Client: The target is a DNA-binding NtrC family response regulator from Sphingomonas.

Target sequence: MGQSNPIGSNTVLIVEPEALVRFDMIAFFEEREWRVYEAEDADQAMDILDQRKDIRVVLIDAMASGRMDGLKLAHYVRERFPPTLLFVVSGNAPIPQDALPQKATFLPKPFDLHRVMRQIEQSPVTP

Starting minibinder sequence: GLGLGEIIRQEYEALKLYREDEGLSKEEFLALFREFLKHWRFFREEFRDYVKKHLPEATEEEIREALREADEAIEEAIRAAEKVP

The two are predicted to dock like this:
Amino acid sequence: MGQSNPIGSNTVLIVEPEALVRFDMIAFFEEREWRVYEAEDADQAMDILDQRKDIRVVLIDAMASGRMDGLKLAHYVRERFPPTLLFVVSGNAPIPQDALPQKATFLPKPFDLHRVMRQIEQSPVTP
Amino acid sequence: GLGLGEIIRQEYEALKLYREDEGLSKEEFLALFREFLKHWRFFREEFRDYVKKHLPEATEEEIREALREADEAIEEAIRAAEKVP
């Protein structure tokens, strides 16, 4: 673990109900040697977040469901894990800015994962 | 179908929008496009195993058709990228 590592933790949680879209995201991060946790819904995501404290990035599809929807999950992550880089994605109508948690990035589908990676690389290390 | 060709076409369109939004040069865009191709080659190698694990109802014919659709979409993207100004 060298001093030149620009990202203190290369760990992402992907919350995406659509299997092929989820795998697209998983593959993108895994080929870049990130540790990837995946969840199909908010319940799985909350279980992972309770057990894993090294998650730097969370990507949440607003259509994710469970005890809370994806947007409520995003607010939960912002409140409980404030250093986390948070992306909210949607293929439906745009989410109003005032509905997003503070400092969350909204990404309409289709979105380019290289844009996400560039923003991650421009952000300070947060663990 | 599984819709893999459409996913690839949408991802390429997103890459073009990213170029426009950021004002990327041709050289910068083509570097990202090479990463786009690496991504889909990796995805393609892992696709069958992922489908068997997460979409067990998918038939072998559906998997083969999805891979054919992906190959077509990738070839379209390559031809489009060759013409980038």

Consultant: All structures and effects discussed here come from computation, and none is measured in the laboratory.

Client: What does Y50T do in the binder's second helix?

Consultant: It is predicted to be harmless. Threonine keeps contact with the target's F23 but loses I26 and a hydrogen bond to the A19 backbone. The binder's H54 and L55 now reach F23, perhaps compensating. The starting design remains the parent, which only a better mutant replaces.

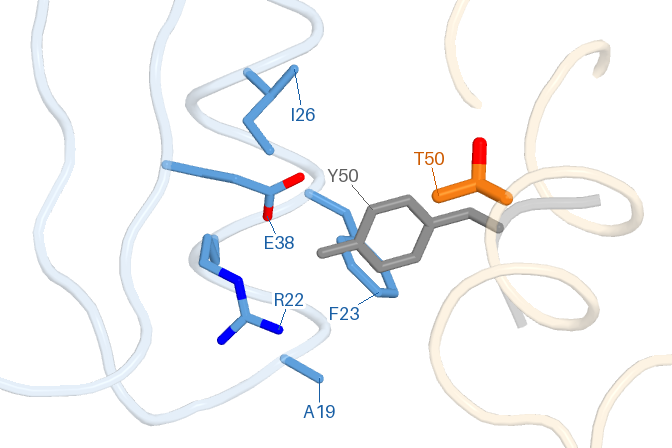
Y50T near target A19, F23 and I26, with the old side chain gray, the new one orange and target residues blue. The close-ups each come from a single predicted structure, whose polar contacts are dashed; the text follows the consensus of the predictions, so the two can differ.

Client: And K38R+E46W, on the same helix?

Consultant: The predicted effect is negative. In the parent, K38 grazes the target's E31 and E46 rests against its F23. The mutant has no reliably modelled placement, so neither mutation can be singled out.

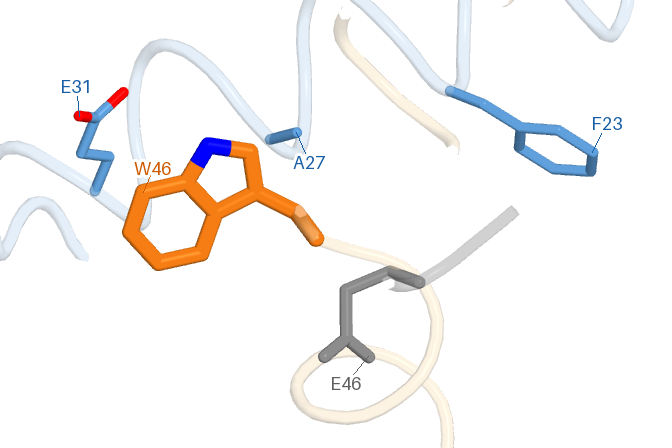
E46W with target F23, A27 and E31.

Client: What about Q10T+F43W, one mutation in each helix?

Consultant: That pair is predicted to be harmful. The parent's Q10 lies against target P110, and F43 against target F23 and D24. Threonine may be too short or tryptophan too bulky, but the new contacts are uncertain.

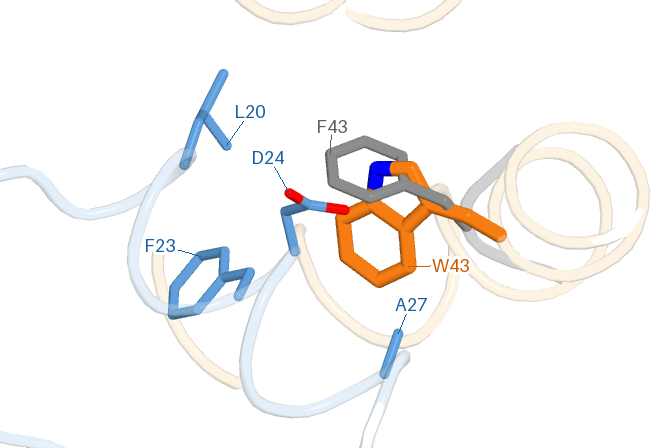
F43W among target L20, F23, D24 and A27.

Client: How does Y18Q+D21R fare in the first helix?

Consultant: It is predicted to be severely damaging. Y18 leans on the target's R115 and hydrogen-bonds to its R118, while D21 forms a salt bridge with R115. No dependable pose emerges, but losing the ring and putting a positive charge beside arginines could both hurt.

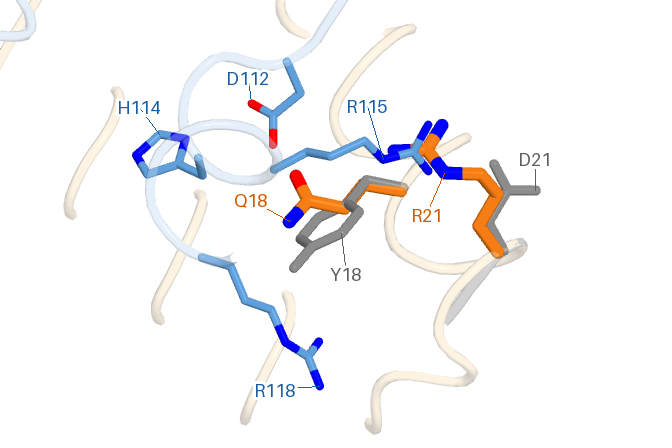
Y18Q+D21R overlaid on the parent's pose, near target D112, H114, R115 and R118.

Client: What happens with H39Y?

Consultant: Its predicted effect is negative. From the second helix, H39 hydrogen-bonds to the target's D24 and E31 and nestles against A27 and F28. The larger tyrosine may not fit that arrangement, though its placement is unresolved.

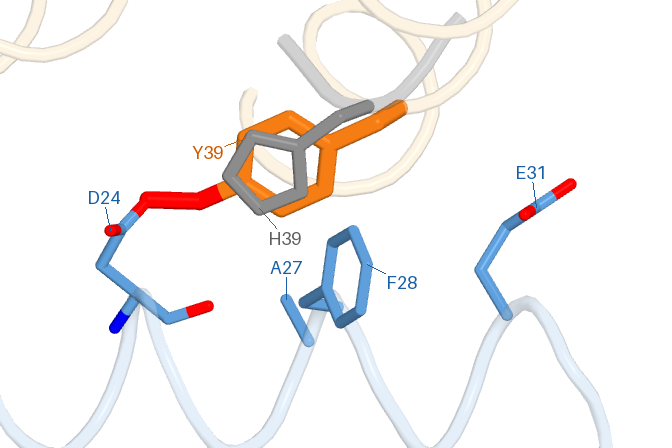
H39Y beside target D24, A27, F28 and E31.

Client: And F47W, further along that helix?

Consultant: The predicted effect is strongly negative. F47 makes a hydrophobic contact with the target's L20. There may be too little room for tryptophan's double ring, but the mutant complex is too uncertain to confirm that.

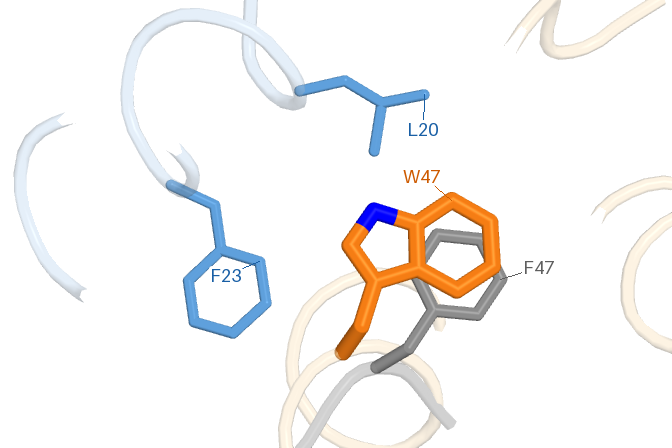
F47W superimposed on the parent's pose, with target L20 and F23.

Client: What does H39N do?

Consultant: It is predicted to be damaging. Asparagine can form hydrogen bonds, but may lack the histidine ring's reach to target D24 and E31 and its fit against A27 and F28. Its own contacts cannot be assigned with confidence.

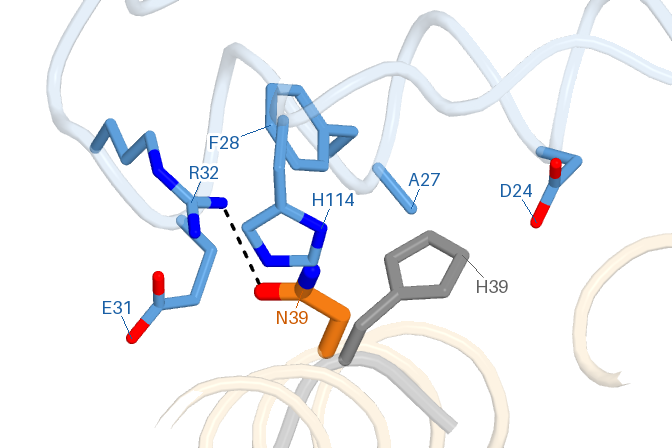
H39N with target D24, A27, F28, E31, R32 and H114.

Client: How about F36D+F43M, both in the second helix?

Consultant: This pair is predicted to be highly advantageous, and the mutant becomes the parent. F36 hardly reaches the target's H114, whereas aspartate sits against it and forms a hydrogen bond. Flexible M43 keeps the contacts with target F23 and D24 and adds A27. Elsewhere, binder I7 gains target D24, and H39 loses its bond to target E31. Either mutation, or both, could account for the gain.

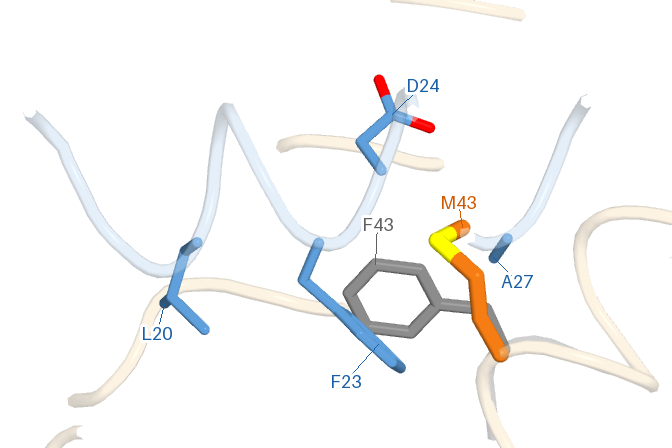
F43M among target L20, F23, D24 and A27.

Client: What does F42K do on this parent?

Consultant: It is predicted to be tolerated, without displacing the parent. F42 covers the target's A27, E30 and E31, while lysine touches only E31. A positive charge near those acids, and the return of H39's bond to E31, may offset the lost packing.

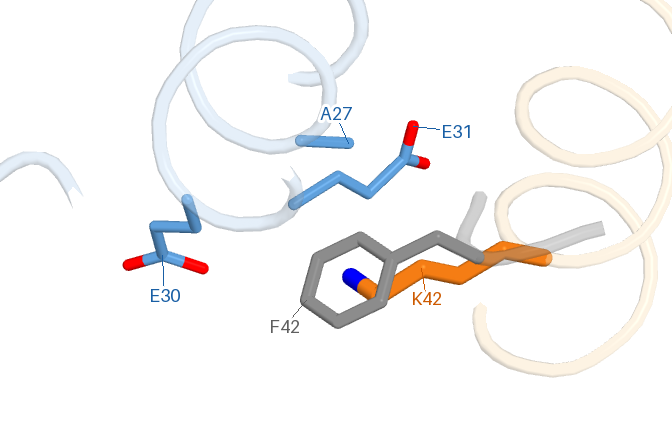
F42K facing target A27, E30 and E31.

Client: And H39L+F42W?

Consultant: Together they are predicted to be harmful. Leucine still touches the target's A27 and F28 but cannot make histidine's hydrogen bonds to D24 and the F28 backbone. W42 keeps only target A27, losing E30 and E31. Blaming the missing histidine would fit H39Y and H39N, though tryptophan may contribute.

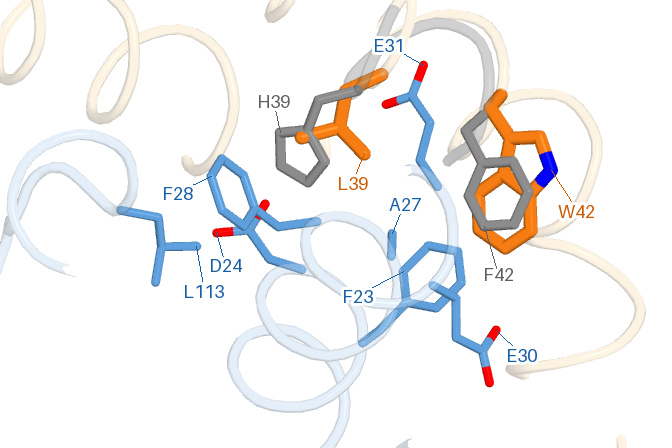
H39L+F42W near target D24, A27, F28, E30 and E31.

Client: What about reversing a charge with K38E?

Consultant: The predicted effect is neutral, so K38 stays. Either side chain only brushes the target's E31, which probably explains why the charge matters little, despite some shifts in neighbouring contacts.

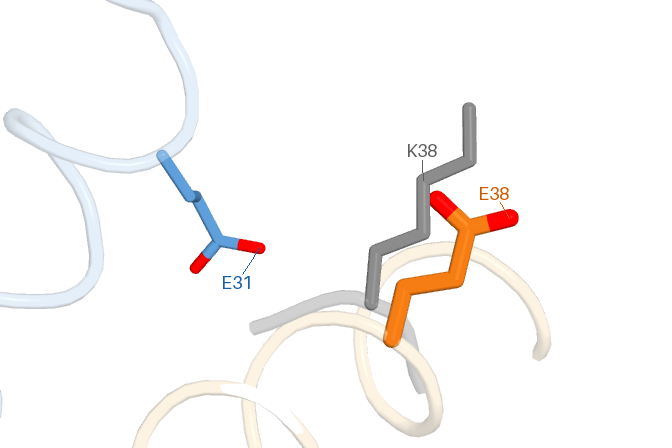
K38E beside target E31.

Client: And the opposite reversal, E46K?

Consultant: The predicted effect is positive, and K46 joins the parent. Both residues lie against the target's F23, so the contacts don't explain the gain. Removing a negative charge may ease repulsion from that target helix, which carries D24, E30 and E31.

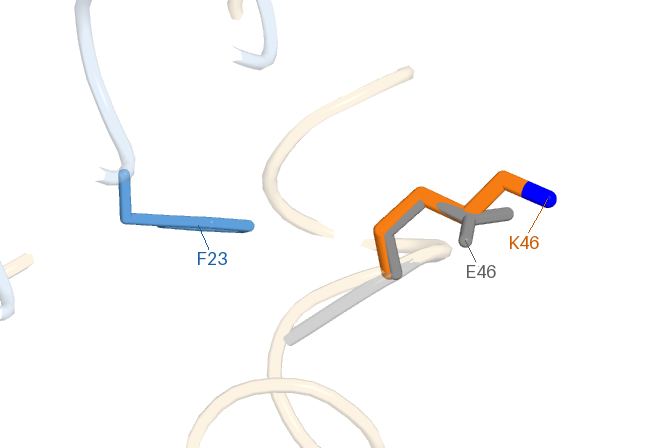
E46K against target F23.

Client: How does Y18L+K38Q compare?

Consultant: It is predicted to be damaging. Leucine retains the target's D112 and R115 but gives up contact with H114 and tyrosine's hydrogen bond to R118. Position 38 stays peripheral and tolerates glutamate, so Y18L is the likelier cause.

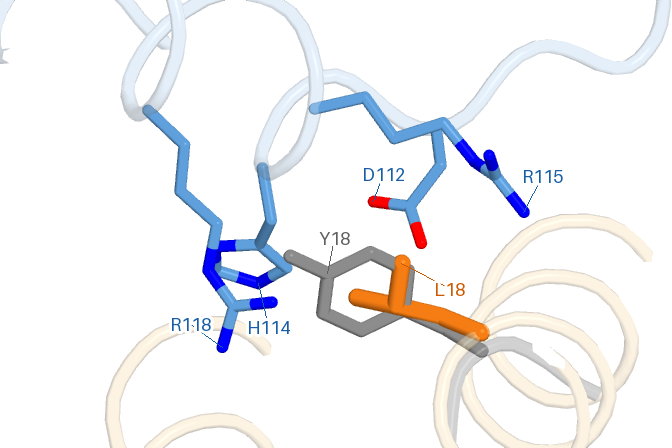
Y18L with target D112, H114, R115 and R118.

Client: What does K46R change?

Consultant: It is predicted to be harmless, and the parent keeps lysine. Arginine offers a similarly long, positive side chain and meets the same target residue, F23.

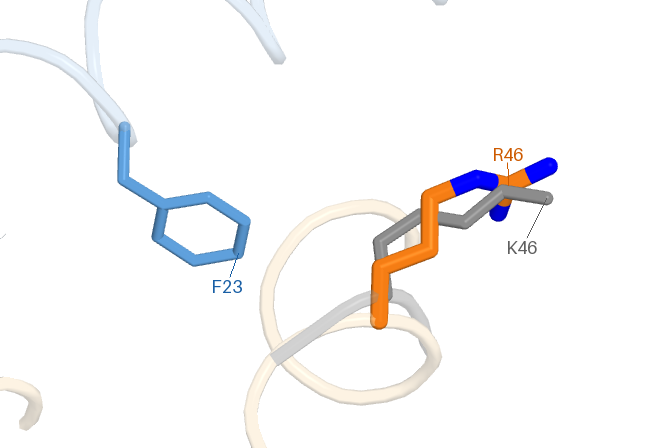
K46R next to target F23.

Client: And an aromatic ring there, K46Y?

Consultant: Tyrosine is predicted to be tolerated, but isn't carried forward. It too rests on the target's F23. Since an uncharged residue matches lysine, the benefit of E46K plausibly comes from removing glutamate.

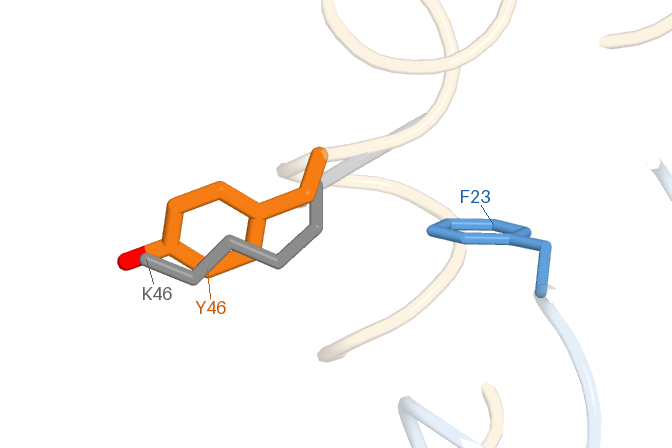
K46Y alongside target F23.

Client: What about E22L+K38D?

Consultant: Here the predicted effect is negative. E22, in the first helix, forms salt bridges with the target's R115 and R118; leucine makes neither and scarcely reaches R118. D38, like lysine, only skims target E31, so the lost bridges are the more probable cause.

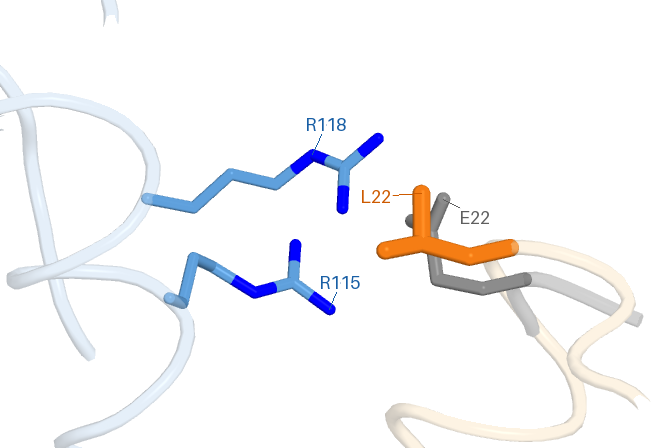
E22L near target R115 and R118.

Client: How does L55I fare, in the loop after the second helix?

Consultant: The swap is predicted to be harmless, and leucine stays. Both isomers contact the target's A19 and L20, suggesting that this hydrophobic patch accepts either branching pattern.

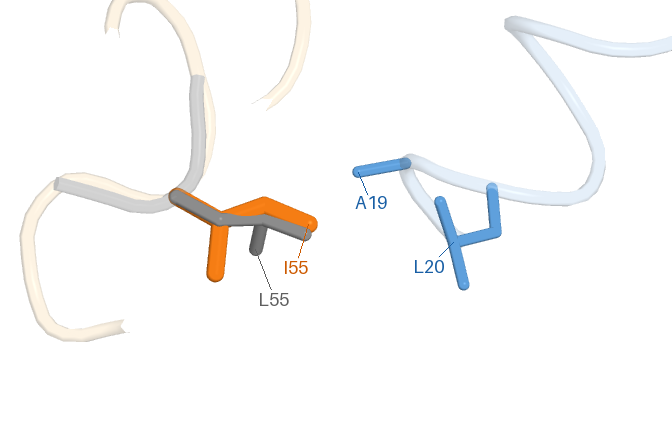
L55I beside target A19 and L20.

Client: And E22D?

Consultant: Its predicted effect is neutral, leaving the parent unchanged. The shorter aspartate loses the salt bridge to target R118 but holds the one to R115, which appears to be enough.

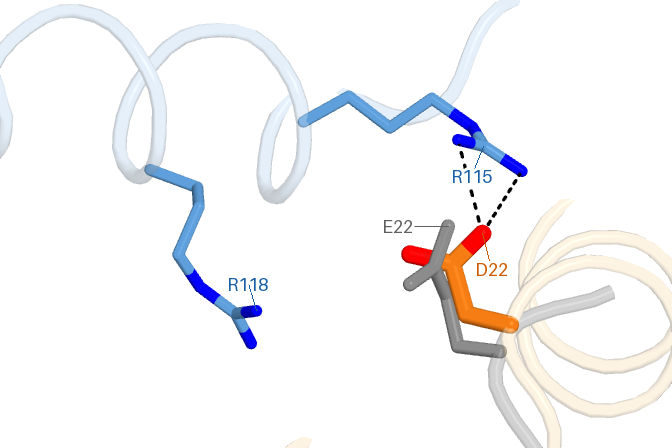
E22D facing target R115 and R118.

Client: Which design comes out best overall?

Consultant: F36D+F43M+E46K, whose predicted effect relative to the start is strongly positive and whose interface is modelled with confidence.

Its sequence is: GLGLGEIIRQEYEALKLYREDEGLSKEEFLALFREDLKHWRFMREKFRDYVKKHLPEATEEEIREALREADEAIEEAIRAAEKVP

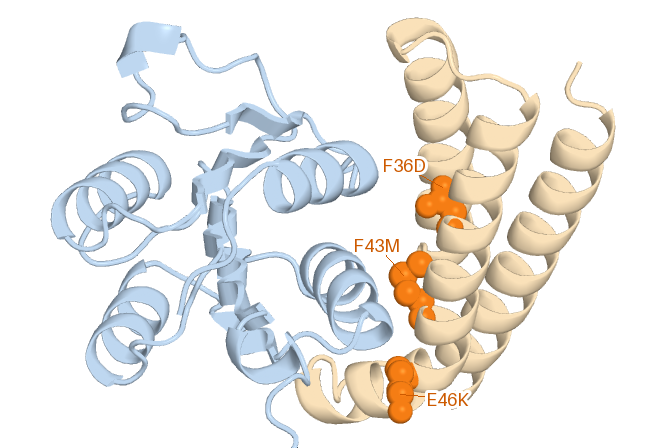
The final complex, with the target pale blue, the binder pale orange and the side chains of F36D+F43M+E46K as orange spheres.

Client: So what does this target want from a binder?

Consultant: Along the target helix running from A19 to R32, the predictions favor hydrophobic side chains of moderate size: methionine at binder position 43, phenylalanine at 47, and leucine or isoleucine at 55. They also favor histidine at 39, hydrogen-bonded to target D24, and lysine, arginine or tyrosine over glutamate at 46.

Facing the target's H114, R115 and R118, they favor tyrosine at binder position 18 and acidic residues at 21, 22 and 36, although those preferences, like that for M43, rest on paired mutations.

Binder positions 38, 42 and 50 each tolerate a quite different side chain. The predictions argue against replacing H39, stripping the acids that face the target's arginines, or adding tryptophan along the second helix, most clearly at 47, where that mutation stands alone.